Mutating a nanobody against a PIN domain protein

The starting design was a 119-residue nanobody modelled against a PIN domain-containing protein, or possibly one domain of it, from unclassified Acidobacteriota. Every structure and binding outcome here came from computation rather than experiment.

Target sequence: MADASGGARGGNLCHEIYGLAAISLWEVAKKVRLEKLLLPKDLPGWFADALAPTIEVLPMTAQVVTDAMRLPEFPNRDPADELIVASARVHKLILVTTDAKLKDYHHARVHYFKPALRAKRT

Starting nanobody: EVQLLESGGGLVQPGGSLRLSCAASGRRGLILSLAWFRQAPGKERELVSEIELGGGPEYADSVKGRFTISRDNSKNTLYLQMNSLKPEDTAVYYCNAIILEGRDEYDYWGQGTLVTVSS

Residues are numbered sequentially along each chain, without an antibody numbering scheme. The nanobody sat across the target's strand residues Y18, V96, H111 and F113 and the loop that follows them. In CDR1, L30 lay against Y18 and V96, while L32 and S33 touched F113. CDR3 covered H111 and F113 with I98, L100 and E105. In CDR2, E50 hydrogen-bonded to the backbone of target L117, and E52 formed a salt bridge with target R118. Each round mutated the nanobody and compared it with the reference, the best design up to that point.

Round 1. With G54L+E105I, binding to the target was likely to be comparable. In CDR2, G54 had only grazed target D3, whereas the leucine reached the hydrophobic L20 and W46. In CDR3, I105 still lay against target H111 and F113 but could not keep the glutamate's hydrogen bond to H111. The pose moved, and the backbone hydrogen bond to target Y18 passed from binder L30 to L100. Gains and losses may have cancelled, and the starting design remained the reference.

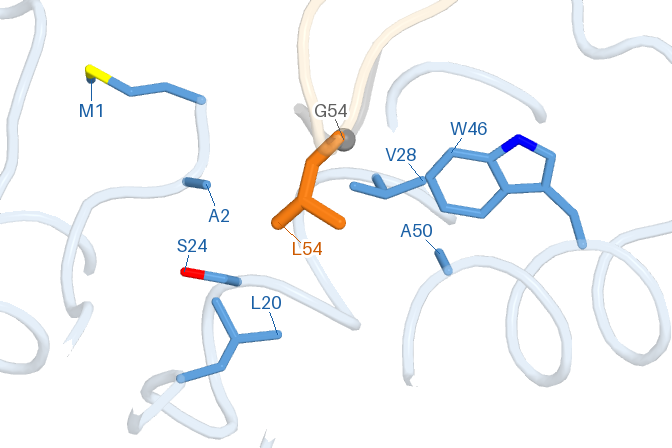
G54L near target L20 and W46, with the old binder laid onto the new pose, the old side chain gray, the new one orange and target residues blue. Each close-up shows one of several predicted models, with close polar atoms joined by dashes; the text counts only contacts that most of the models share.

Round 2. Given L30I+L32E, the model expected greatly diminished binding. These CDR1 leucines had covered target Y18, V96 and F113, and the variant could not be placed reliably. A charge beside the F113 ring might have been costly, as might isoleucine's branching close to the backbone. Neither mutation was kept.

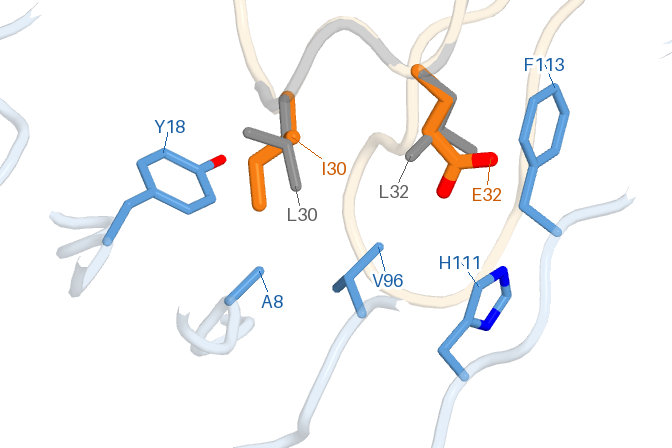
L30I+L32E laid onto the earlier design's pose, near target Y18, V96 and F113.

Round 3. According to the prediction, the E52W+E105Y variant bound far worse than the reference. Binder E52 had touched target P115 and paired with R118, and E105 had hydrogen-bonded to H111. No dependable pose emerged, so crowding by the two large rings was only a possible explanation. The pair was dropped.

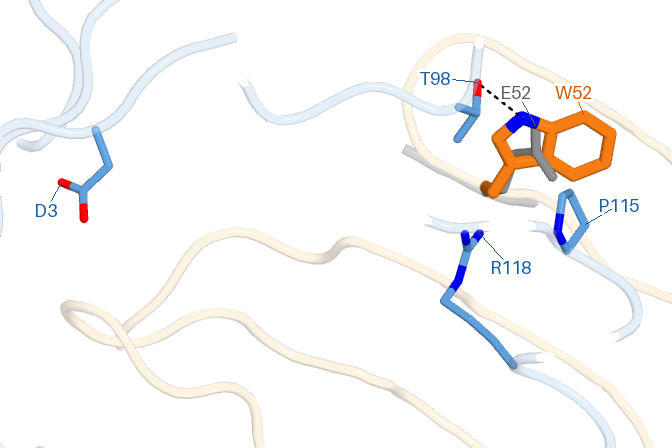
E52W beside target D3, P115 and R118.

Round 4. Scoring of R28P+Y106P placed its predicted binding below the reference. R28 in CDR1 had merely brushed target L13, and Y106 in CDR3 had no lasting contact, so lost contacts hardly explained the result. The variant's placement was uncertain. Proline restricts the backbone and may have distorted either loop, and neither was retained.

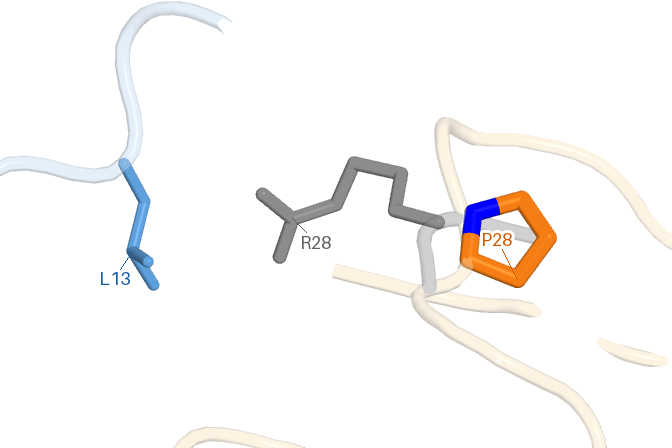
R28P near target L13.

Round 5. With G56S+E105D, binding was likely to be much poorer. G56 in CDR2 had scarcely met target L37, while binder E105 had engaged H111 and F113. Aspartate keeps the charge but is one carbon shorter, and may have offered too little reach or packing surface. Without a trustworthy pose, the serine could not be excluded as the cause. The reference stood.

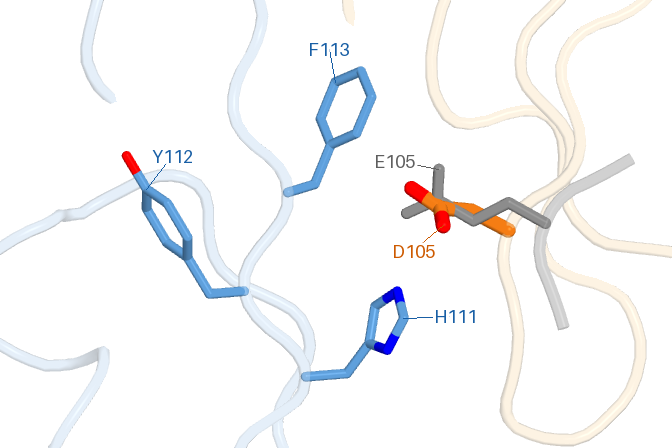
E105D beside target H111, Y112 and F113.

Round 6. Given E52I+I98R, the model expected improved binding. Binder E52 had paired with target R118 but also sat near the like-charged D3. In a shifted pose, I52 gave up both interactions and lay against F113 and P115, nonpolar surfaces that suit isoleucine. In CDR3, R98 exchanged the old packing on F113 for a hydrogen bond to the backbone of target K114. The mutations may have complemented each other, one covering the ring as the other left it. This became the reference.

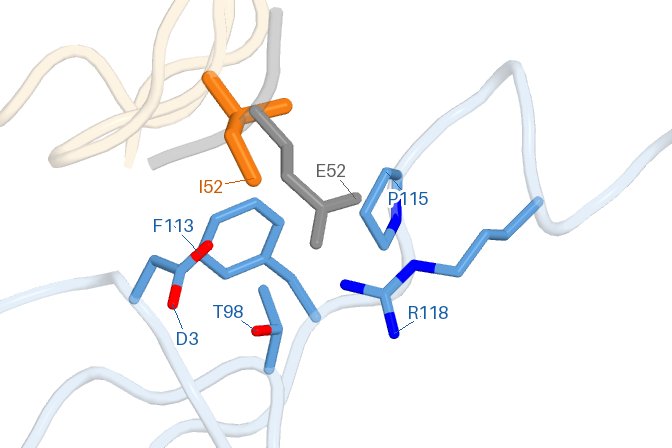
E52I among target D3, F113, P115 and R118.

Round 7. According to the prediction, the R28P+I52E variant bound worse than the reference. The restored glutamate touched target P115 but no longer F113, and as the pose moved, binder E50 lost its packing on A116. Position 28 went from a glancing contact with target E16 to nothing steady. This fitted a preference for isoleucine at 52, although the proline could also have contributed. Both were discarded.

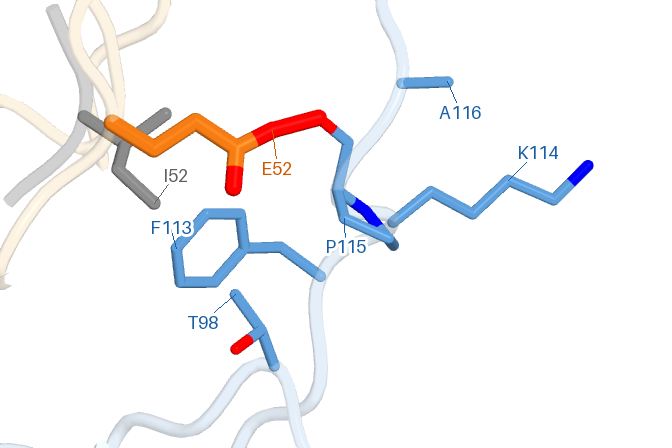
I52E beside target F113, P115 and A116.

Round 8. Scoring of P57T+L100N put its predicted binding far below the reference. P57 in CDR2 had only skimmed target L38, and L100 in CDR3 had rested on H111. The model could not settle on a placement. Removing the proline may have loosened CDR2, and the polar asparagine may have covered H111 poorly. The reference was unchanged.

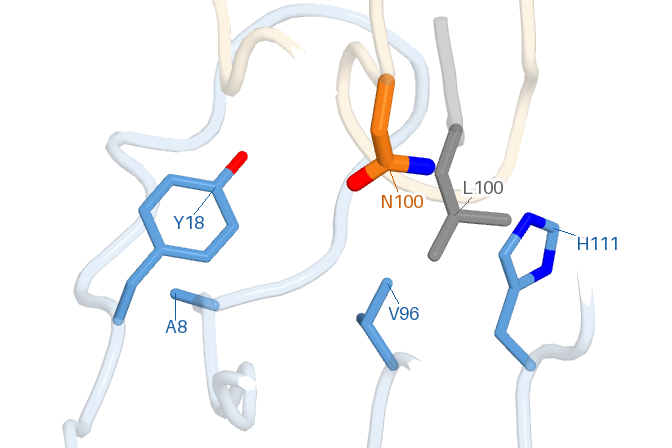
L100N near target Y18, V96 and H111.

Round 9. With G55I+G56Y, binding was likely to be much better. These CDR2 glycines had offered almost nothing, with only G56 brushing target L37 and L38. Binder I55 now lay against target L20 and V28 and made a backbone hydrogen bond to W46, while Y56 also covered V28. The pose adjusted, bringing binder I51 onto W46, L53 onto F113 and P57 onto L37. The larger side chains apparently recruited a hydrophobic patch, partly helical, that had gone largely unused. Both were carried forward in the new reference.

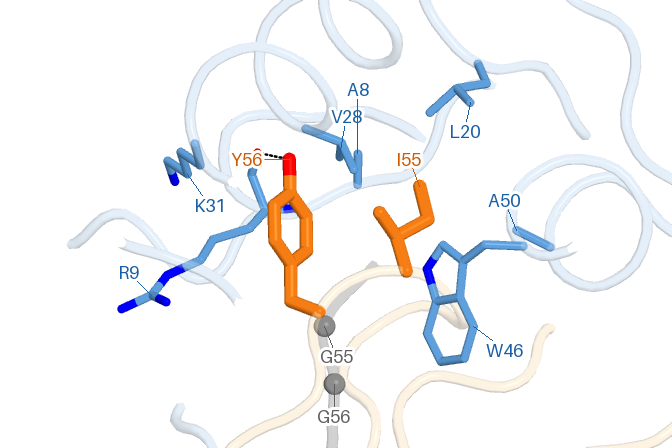
G55I+G56Y near target L20, V28 and W46.

Round 10. Given L32G+Y56F, the model expected sharply diminished binding. Without its side chain, binder position 32 scarcely reached target F113. The pose shifted, and although binder S33, R98 and L100 moved onto that ring, I52 and L53 left it. F56 kept target V28 and added M1, which made the missing leucine the likelier cause, though the lost hydroxyl was not tested alone. Neither mutation was adopted.

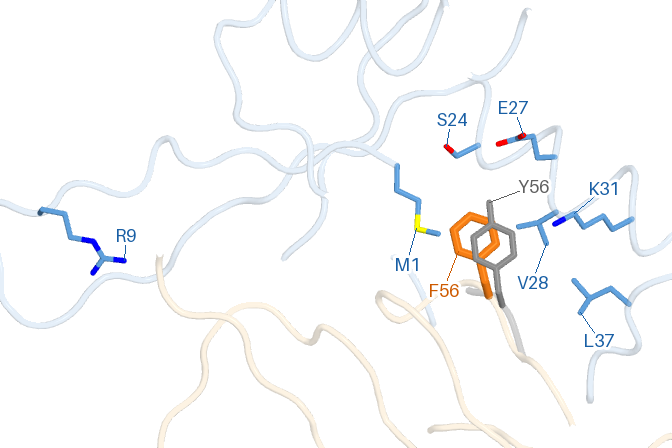
Y56F near target M1, S24 and V28.

Round 11. According to the prediction, the L30V+R98L variant bound worse than the reference. The shorter V30 still touched target Y18 but no longer V96. L98 packed against F113 at the cost of arginine's hydrogen bond to the K114 backbone. The pose also moved, and framework N73 lost its packing on target D49. The added nonpolar contact seemed insufficient compensation, and the reference was retained.

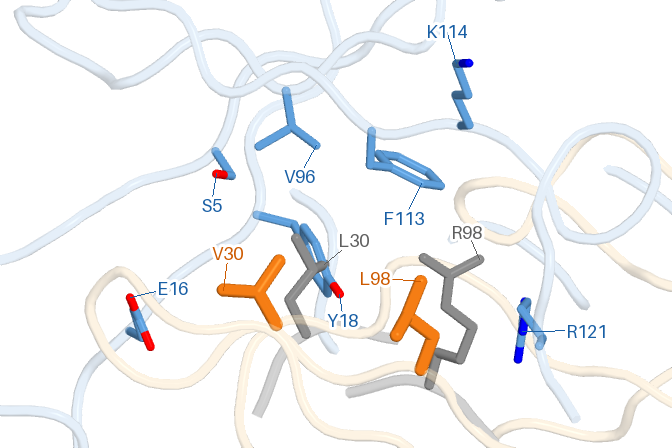
L30V+R98L near target Y18, V96, F113 and K114.

Round 12. Scoring of L32E+R98E placed its predicted binding far below the reference. Binder E32 stayed against target F113 and even added a hydrogen bond to H111, but E98 lost the bond to the K114 backbone and held no steady contact. Glutamate cannot ordinarily donate a hydrogen bond as arginine does, and shedding water from a charge beside F113 may have cost more than the new bond returned. The pair was set aside.

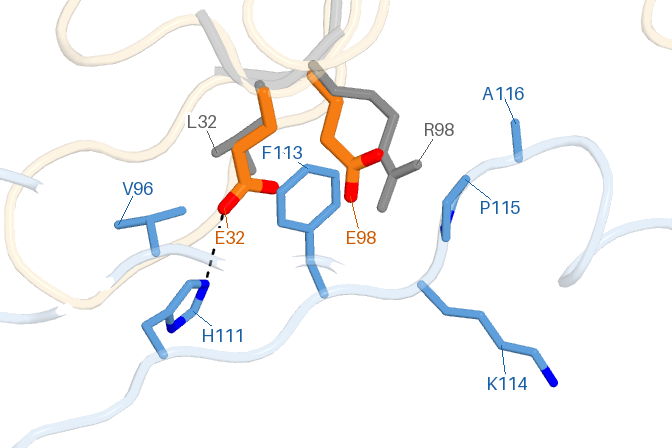
L32E+R98E near target H111, F113 and K114.

Round 13. With L32W+I52T, binding was likely to be much poorer. Binder L32 and I52 had both rested on target F113, with I52 also touching P115. The variant had no credible placement. Tryptophan may have been too bulky, or threonine too small and polar, for this shared surface. Both original residues stayed.

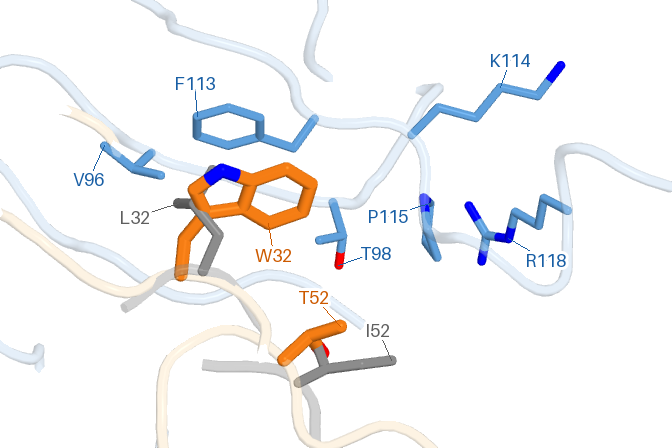
L32W+I52T near target F113 and P115.

Round 14. Given R98K+L100N, the model expected greatly diminished binding. Lysine kept the positive charge but lost the hydrogen bond to the target K114 backbone and only grazed F113. N100 lost leucine's hold on H111, and binder I52 came off F113. Charge alone did not seem to replace arginine's longer, forked side chain, although L100N, also present in round 8, could have explained much of the decline. The reference held.

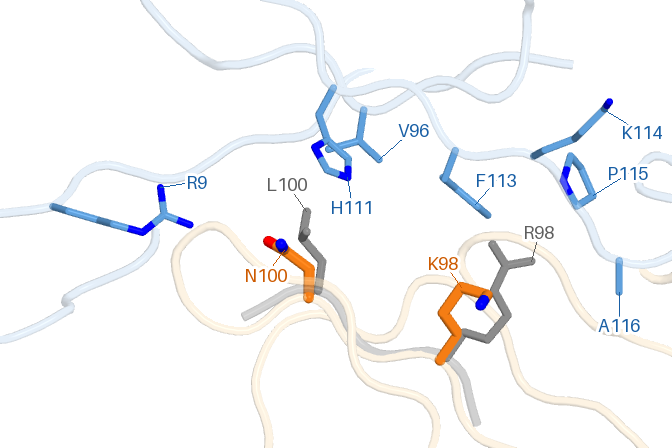
R98K+L100N near target H111, F113 and K114.

Round 15. According to the prediction, the E50M+I52Y variant bound far worse than the reference. Binder E50 had hydrogen-bonded to the backbone of target A116 and L117, which methionine could not reproduce, and M50 kept only the packing on P115. Y52 left F113 and P115 for A4 and T98. Both changes plausibly weakened the hold on the target's loop, and neither was kept.

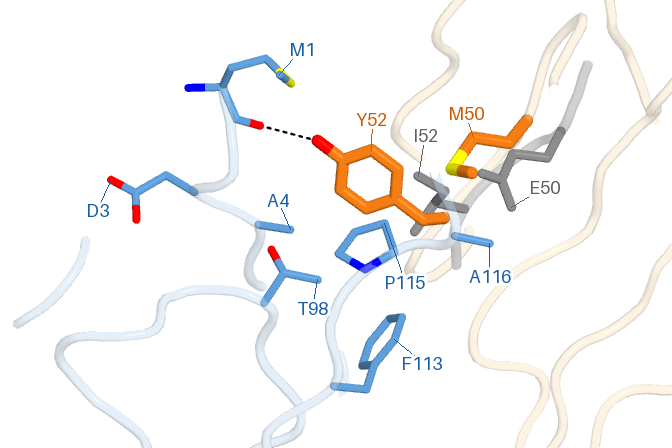
E50M+I52Y near target A4, T98, F113, P115 and A116.

Round 16. Scoring of R98A+R103S put its predicted binding below the reference. A98 lost the hydrogen bond to the target K114 backbone and made no lasting contact. Also in CDR3, S103 removed a likely repulsion with target R109 but gave up packing on I94 and only brushed H111. Any electrostatic relief appeared too small to offset these losses, so both arginines stayed.

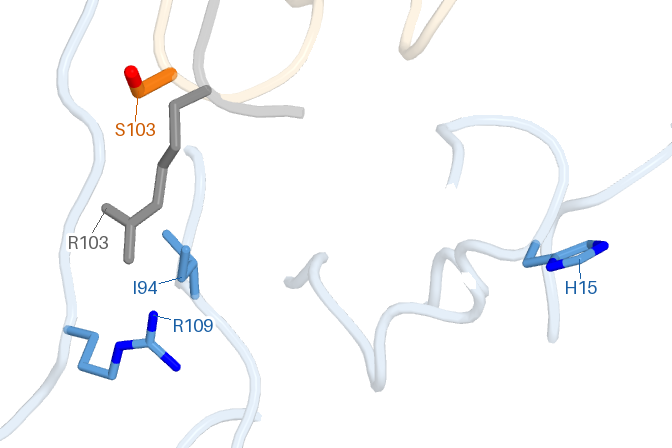
R103S near target I94 and R109.

Round 17. With L30F+G54Y, binding was likely to be better. F30 kept the packing on target Y18 and V96 and regained the backbone hydrogen bond to Y18 seen in the starting design. Where G54 had scarcely touched target W46 and A50, Y54 lay against the target's I55. Binder L53 also gained A4 and V96, and the binder's own I55 reached S24. The two rings probably filled out the nonpolar interface, though their shares could not be separated. This became the reference.

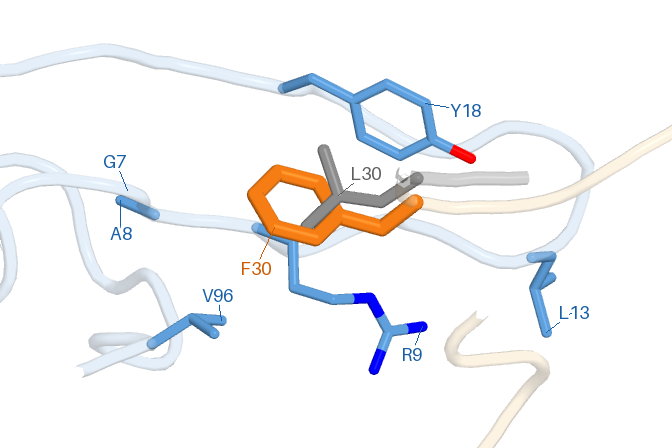
L30F beside target Y18 and V96.

The best design overall was that of round 17, carrying L30F+E52I+G54Y+G55I+G56Y+I98R. Its interface was modelled with confidence, and it was predicted to bind far better than the start.

Final nanobody: EVQLLESGGGLVQPGGSLRLSCAASGRRGFILSLAWFRQAPGKERELVSEIILYIYPEYADSVKGRFTISRDNSKNTLYLQMNSLKPEDTAVYYCNARILEGRDEYDYWGQGTLVTVSS

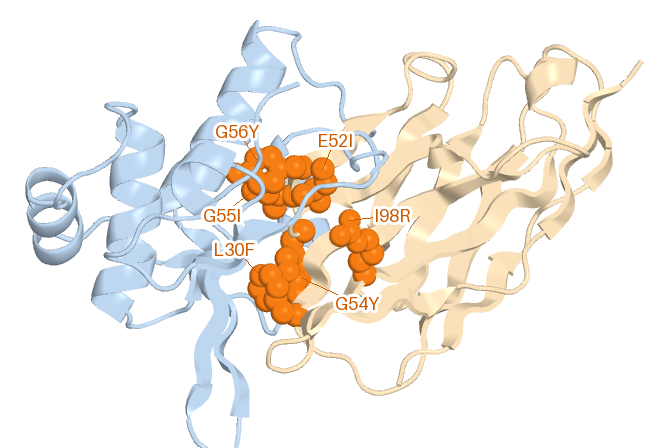
The whole final complex, with the target pale blue, the binder pale orange and side chains that differ from the start as orange spheres.

Because mutations always came in pairs, the preferences at single positions remain inferences. On the target's strands, the predictions favored nonpolar cover: phenylalanine at binder position 30 over Y18 and V96, medium-sized aliphatic side chains at 32 and 52 against F113, and leucine at 100 on H111. The largest predicted gain came from isoleucine at 55 with tyrosine at 56, which engaged the patch around target L20, V28 and W46. Tyrosine at 54 extended this contact, although leucine there had brought no net gain in its pairing.

Along the target's K114 to L117 loop, the predictions favored side chains able to hydrogen-bond to the backbone, namely arginine at binder position 98 and glutamate at 50. They argued against charge, glycine or great bulk at 32, polar or aromatic residues at 52, isoleucine or valine at 30, asparagine at 100 and proline at 28. Above all, they favored adding hydrophobic contact where CDR2 had offered only glycines, while preserving the packing around F113 and the hydrogen bonds to the loop.